# Mutating a nanobody against a FERM domain-containing protein

The target is a FERM domain-containing protein from Eumetazoa.

Target sequence: MSERPRHFSKMTEGRRCQVHLLDDRKLDLLVQPKLMAKDLLDLVASHFNLKEKEYFGISYTDETGHFSWLQLDRRVLEHEFPKKSGPIVLYFCVRFYIESISYLKDNATIELFFLNAKSC

Starting nanobody, numbered sequentially along the chain: EVQLVESGGGLVQPGGSLRLSCAASGFTISDGAMAWFRQAPGKEREGVSGISIKLGVEYYADSVKGRFTISSDNAKNTVYLQMNSLRPEDTAVYYCARNDDAYFPFLDESNYDYWGKGTLVTVSS

Backbone model:
Amino acid sequence: MSERPRHFSKMTEGRRCQVHLLDDRKLDLLVQPKLMAKDLLDLVASHFNLKEKEYFGISYTDETGHFSWLQLDRRVLEHEFPKKSGPIVLYFCVRFYIESISYLKDNATIELFFLNAKSC
Amino acid sequence: EVQLVESGGGLVQPGGSLRLSCAASGFTISDGAMAWFRQAPGKEREGVSGISIKLGVEYYADSVKGRFTISSDNAKNTVYLQMNSLRPEDTAVYYCARNDDAYFPFLDESNYDYWGKGTLVTVSS
């Protein structure tokens, strides 16, 4: 059937991404073109055992130097990143602020809001 | 029954290369997260590299970046670890592991439910 040499699109087709995680840690990933922004958010949320994901997003600096949010219905690599060498830099951030922390239901959410205020 | 069988370990000189294989049965490797861990004598087990084929993402520990490459062959239901530029500190038993969830947090062994028995890699003169 397939007698071609097997290189398996080895990670040379992917783009290096760094996701900053609010707690000064970074997630170094090799991201393939098929990765959806929603799935990246879910991956980070799973790391924190976060259920109230609606308050959070993943942001980047666009080609013009302006802050932007990844569009959750698009692939990560379809966004317009700066044309510089090095990894794509992404940030896991609170997207929507609330008047009182008492509106948050889960301890994981509360902790991440605290970390976001501390790091921003 | 879920089984993970590692192979490809052995004795190699510093600077050499080995390719480890993890043959999986009882599940499809692209439906969950797969990872390699290692345990050196007298040390705690640590994560080496992980992959979610479904999501299109992979991780590497800082100690192996640029030297090790995780990959897969879905037709053979097998995950590989290509280890280049091996060093004596890479000596360990290497384990293949699986999390049924395609989302895997960052090589934390407590998130992996199924484990192989390991294959020994010795890097020595």

Nothing here is tested at the bench; every structure and every effect on binding is a model's prediction.

## The CDR3 rim and the CDR2 strand

The first candidate carries F104N in the nanobody's CDR3, where the phenylalanine has no lasting contact with the target. The predicted outcome is a gain in binding, and it becomes the running best. N104 only grazes target S46, while binder V57 picks up target L43. Replacing an idle hydrophobic ring with a polar amide may suit the rim of the interface.

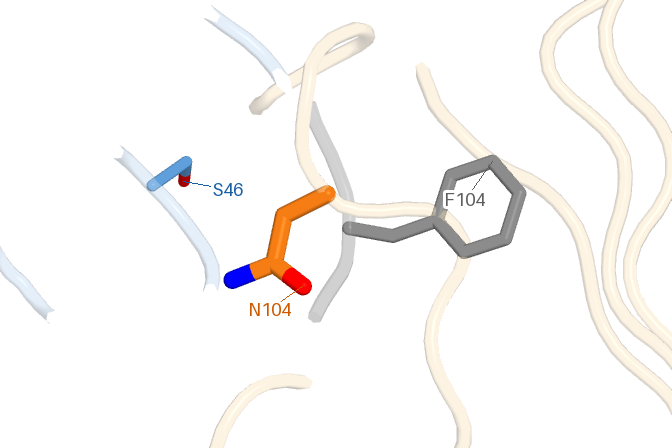
F104N near target S46, with the old side chain gray, the new one orange and target residues blue. Throughout, dashed lines are the polar contacts of just the one model drawn; some don't hold up in repeat predictions, and the text doesn't count them.

The next candidate combines E58Q in CDR2 with A102I in CDR3. Binder E58 lies against target L30 and pairs with its backbone, whereas A102 makes no steady contact. Predicted affinity improves over the running best, and both mutations are kept. Q58 preserves the L30 contacts and also packs against and hydrogen-bonds to target Q32, while I102 stays uninvolved. The amide is the likelier contributor, though neither mutation is tested alone.

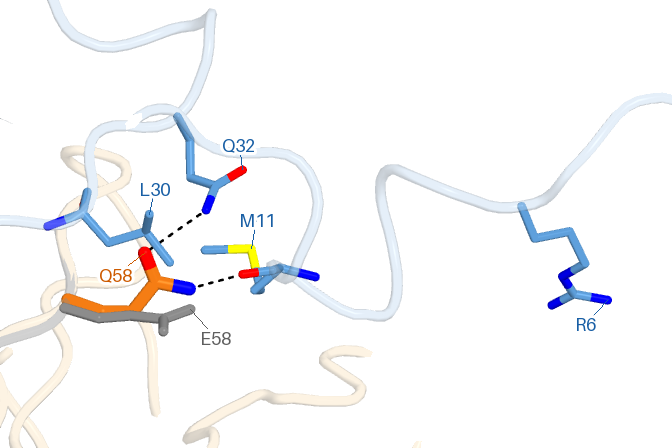
E58Q with target R6, M11, L30 and Q32.

## Contacts with the target's helix and loop

Y103F removes the hydroxyl from a CDR3 tyrosine that hydrogen-bonds to target D39 and rests on D39, D42 and L43 in the helix. With this mutation, the modelled complex holds about as well as before, so the running best keeps Y103. Phenylalanine retains the packing without the hydrogen bond, suggesting that the ring matters more than the hydroxyl.

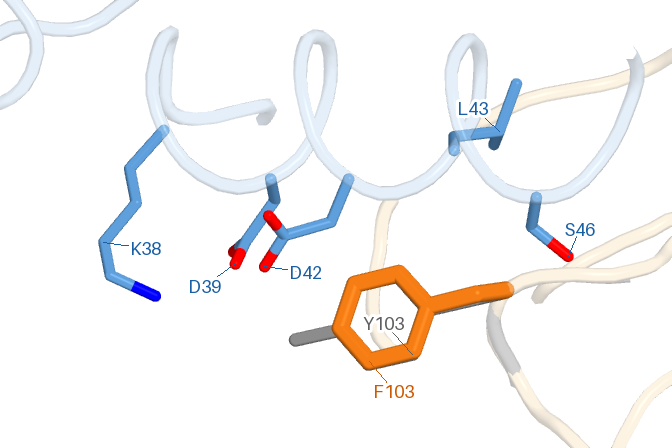
Y103F with target K38, D39, D42, L43 and S46.

G56Y adds a large side chain in CDR2, where the glycine's backbone pairs with that of target Q32. The outcome is a large loss of predicted binding. Y56 keeps the pairing and leans on target Q32 and K34, and binder Y103 gains a backbone hydrogen bond to target S46. However, binder I53 loses its backbone hydrogen bond to target K34. The added bulk may distort a turn that suits glycine.

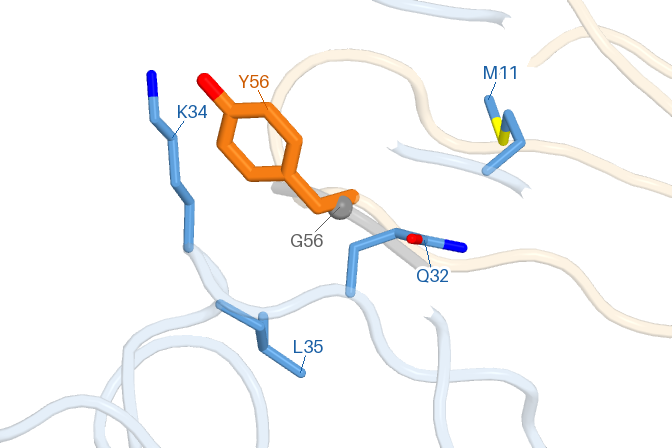
G56Y with target M11, Q32, K34 and L35.

L55D and Y59E together put acids into CDR2, replacing a leucine that touches target D39 and a tyrosine that covers target L29. Predicted affinity falls far below the running best. The model cannot place this nanobody with confidence. Repulsion between D55 and target D39 is plausible, as is lost hydrophobic cover for L29, but the effects cannot be separated.

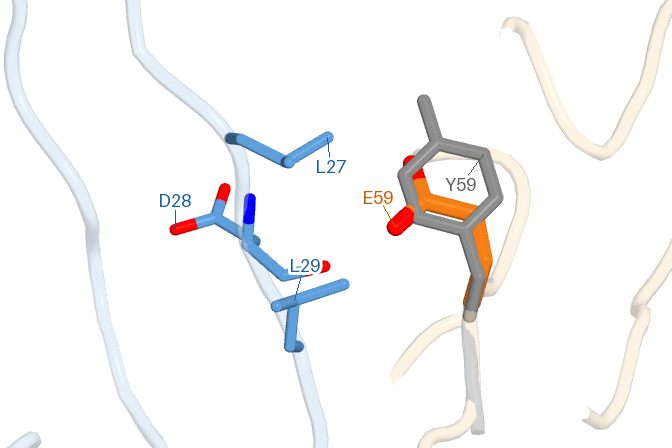
Y59E laid onto the earlier design's pose, with target L27, D28 and L29.

F106N changes a CDR3 ring that sits against target L27, L43 and H47, spanning strand and helix. Owing to this mutation, the modelled complex weakens sharply. N106 merely brushes H47, binder V57 loses target L35, and binder K65 comes near the like-charged target R16. A small polar amide seems a poor partner for this leucine-rich patch.

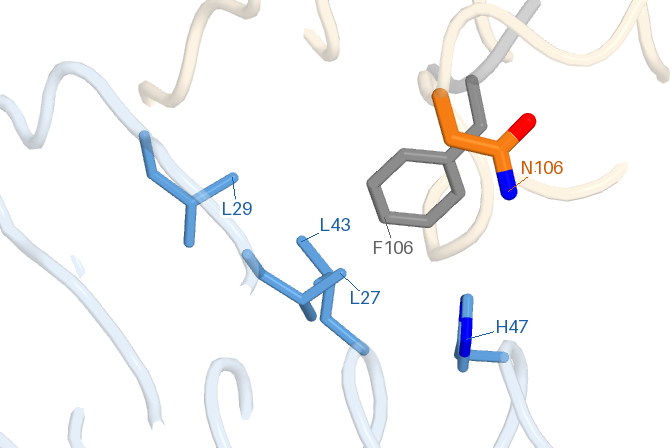
F106N with target L27, L29, L43 and H47.

Y103P puts proline in place of the binder tyrosine lying on target D39, D42 and L43. The predicted result is a severe loss of binding. No reliable pose emerges. Proline both removes the aromatic surface and restricts the backbone, and either could unsettle CDR3.

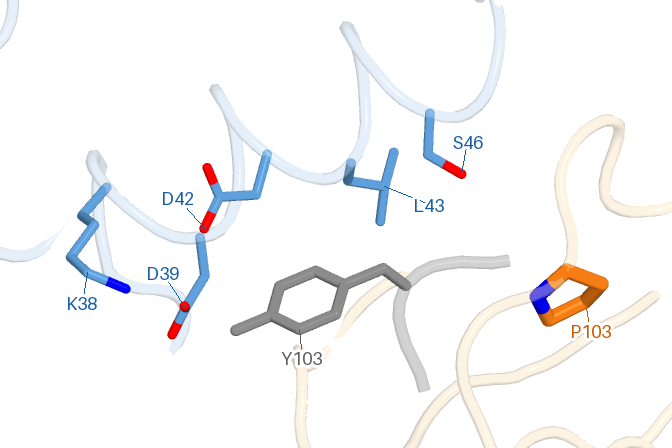
Y103P laid onto the earlier design's pose, with target K38, D39, D42, L43 and S46.

L55H changes only the CDR2 leucine beside target D39. Computed affinity declines steeply from the running best, and the binding pose is again uncertain. Although its neighbor on the target is an acid, this position may need a nonpolar side chain, or simply leucine's shape.

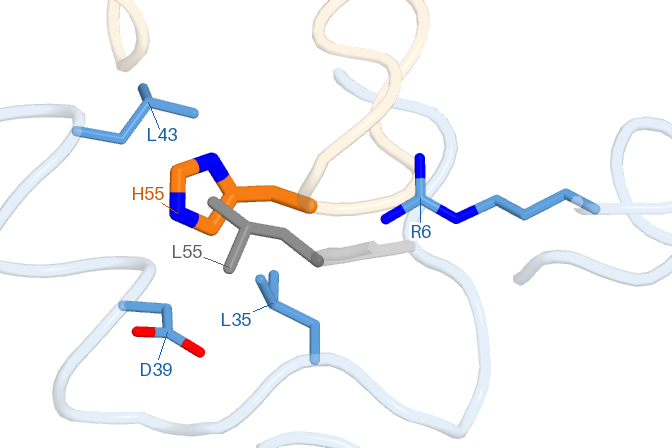
L55H with target R6, L35, D39 and L43.

## The target's strand and the adjoining patch

Q58T shortens the binder glutamine that touches target L30 and hydrogen-bonds to target Q32. With threonine here, the predicted complex weakens. Only the backbone pairing with L30 survives, probably because the short, branched side chain lacks the reach. This supports a real contribution from the Q58 side chain.

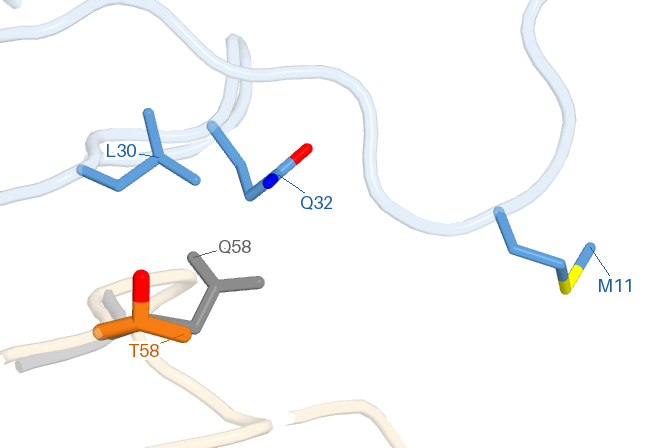
Q58T with target M11, L30 and Q32.

F106G strips away the binder ring that contacts target L27, L43 and H47. The outcome is a loss of predicted binding. G106 has no lasting contact, presumably leaving the patch uncovered. The setback is smaller than with asparagine, which the contacts do not readily explain.

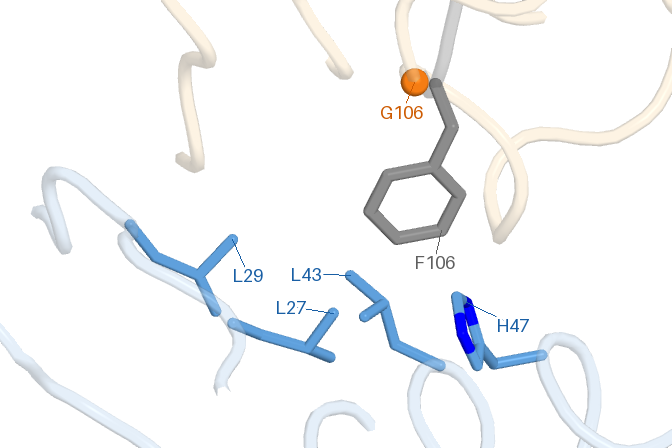
F106G with target L27, L29, L43 and H47.

F106Y adds a hydroxyl to that same ring on target L27, L43 and H47. Predicted affinity improves, making this candidate the running best. Y106 keeps those contacts, reaches target S46 and hydrogen-bonds to the backbone of target L43. Binder Y103 gains a backbone hydrogen bond to S46 but leaves L43, and binder V57 leaves target L35. The likely benefit is a polar anchor added to intact aromatic packing.

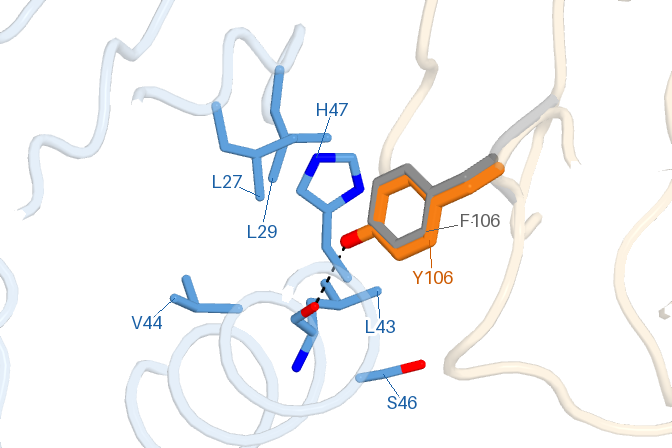
F106Y with target L27, L29, L43, V44, S46 and H47.

## CDR2 and CDR3 around the helix

Y103L and Y106S replace two CDR3 tyrosines at once, the first contacting target D39, D42 and S46, the second target L27, L43, S46 and H47. Owing to the pair, the modelled complex weakens greatly. No convincing docked arrangement is found. Losing both rings probably removes much of the grip on the helix, though each mutation's share is unknown.

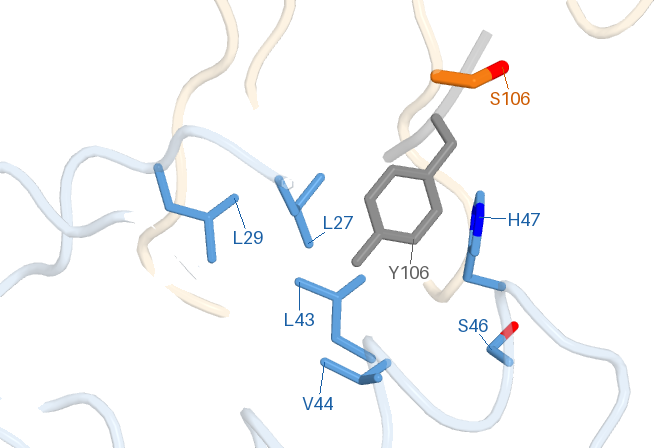
Y106S with target L27, L29, L43, V44, S46 and H47.

K54R and V57A both fall in CDR2, where K54 skims target K34 and V57 nestles against target L29 and L43. The outcome is no real change in predicted binding, and neither is carried forward. R54 remains peripheral, A57 only brushes target L30 and L43, and binder Y106 loses its packing on L43. The contacts do not explain why this thinner interface fares as well.

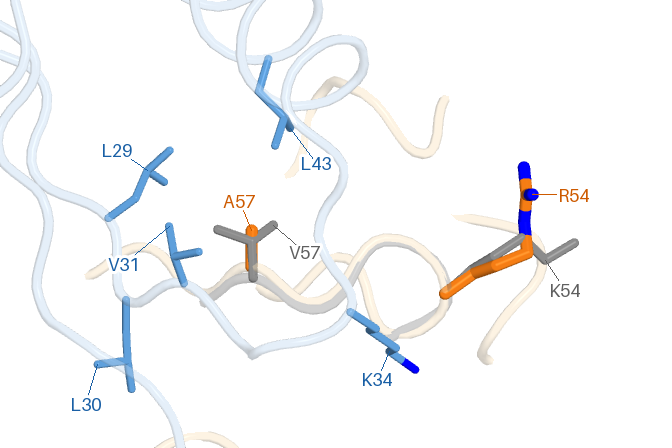
V57A and K54R with target L29, L30, V31, K34 and L43.

V57P and Y103N alter the binder valine on target L29 and L43 and the tyrosine on target D39, D42 and S46. Predicted affinity drops far below the running best. P57 trades L29 for target L35, and N103 lets go of D39. Binder I53 and G56 lose their backbone hydrogen bonds to target K34 and Q32, and binder L55 slips off L43. Proline may deform CDR2, but the missing ring could also contribute.

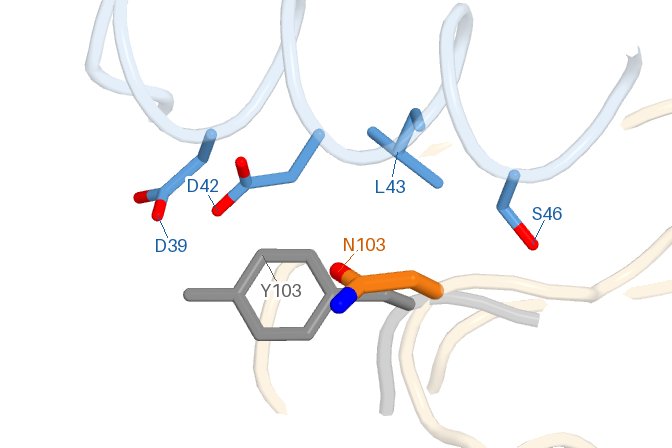
Y103N with target D39, D42, L43 and S46.

Y103P returns, now alongside Y106, to replace the tyrosine contacting target D39, D42 and S46. The modelled complex weakens drastically. As before, there is no trustworthy pose, so the better anchor at binder position 106 apparently cannot compensate.

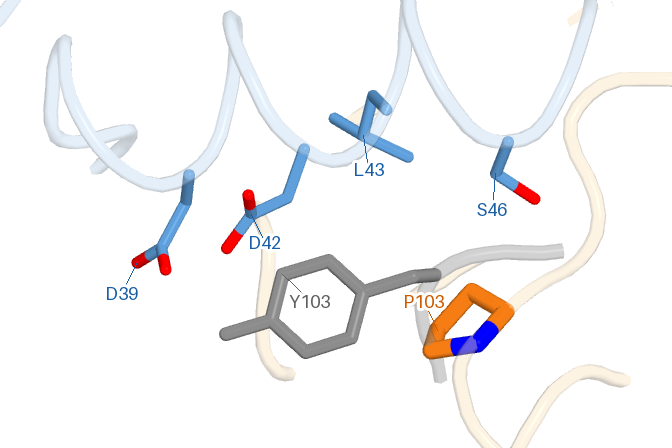
Y103P laid onto the earlier design's pose, with target D39, D42, L43 and S46.

Y106H puts a smaller, more polar ring in place of the binder tyrosine spanning target L27, L43, S46 and H47. The predicted outcome is a large loss of binding. H106 hydrogen-bonds to target L43, S46 and H47 but no longer covers L27. Binder L55 loses L43, while binder Y59 gains it and K65 settles against target D28. Extra hydrogen bonds seem unable to replace hydrophobic coverage here.

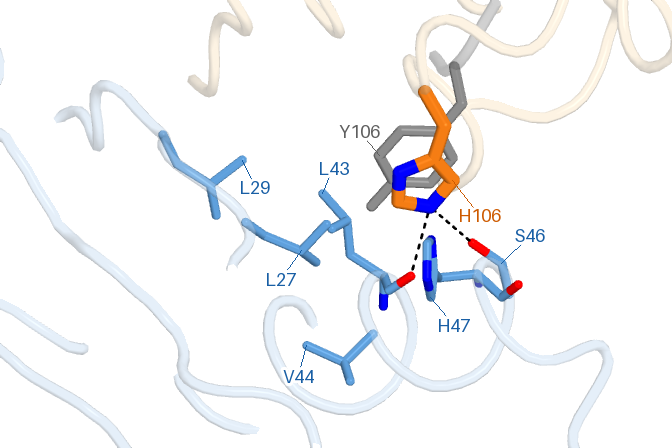
Y106H with target L27, L29, L43, V44, S46 and H47.

Y103F is also revisited with Y106 present, removing the hydroxyl from the ring that contacts target D39, D42 and S46. Predicted affinity shows no real departure from the running best, which is retained. F103 keeps the packing and the backbone bond to S46, again suggesting that the hydrogen bond to D39 is dispensable.

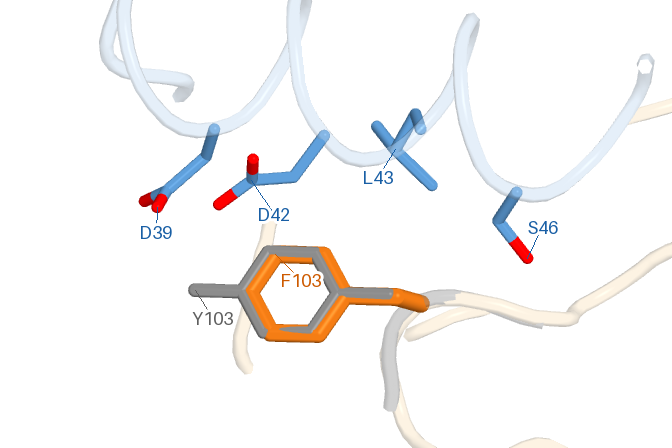
Y103F with target D39, D42, L43 and S46.

## The whole interface

The best design overall carries E58Q, A102I, F104N and F106Y. It is predicted to bind far better than the starting nanobody, with a confidently modelled interface.

Final sequence: EVQLVESGGGLVQPGGSLRLSCAASGFTISDGAMAWFRQAPGKEREGVSGISIKLGVQYYADSVKGRFTISSDNAKNTVYLQMNSLRPEDTAVYYCARNDDIYNPYLDESNYDYWGKGTLVTVSS

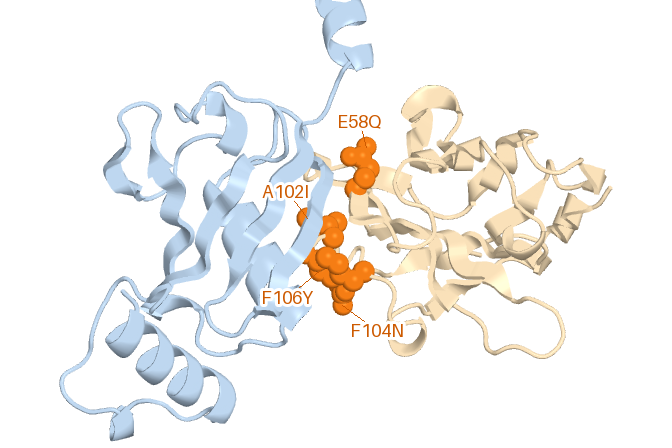
The final complex, with the target pale blue, the binder pale orange and side chains that differ from the start as orange spheres.

The predictions favor a binder that pairs CDR2 with the target's strand and loop while laying CDR3 rings on its helix. In CDR2, that means preserving the backbone bonds from I53, G56 and Q58 to target K34, Q32 and L30. Glycine suits position 56, leucine suits 55, and glutamine at 58 has the reach for target Q32. Y59 covers target L27 and L29, though it is never changed alone.

In CDR3, the predictions favor tyrosine or phenylalanine at 103, against target D39 and D42, and tyrosine at 106, bridging target L27 and the helix around L43 and H47. Asparagine is preferred to phenylalanine at the peripheral position 104. They disfavor bulk at 56, histidine at 55, threonine at 58, proline at 103, and small or more polar replacements for the ring at 106, even those that add hydrogen bonds.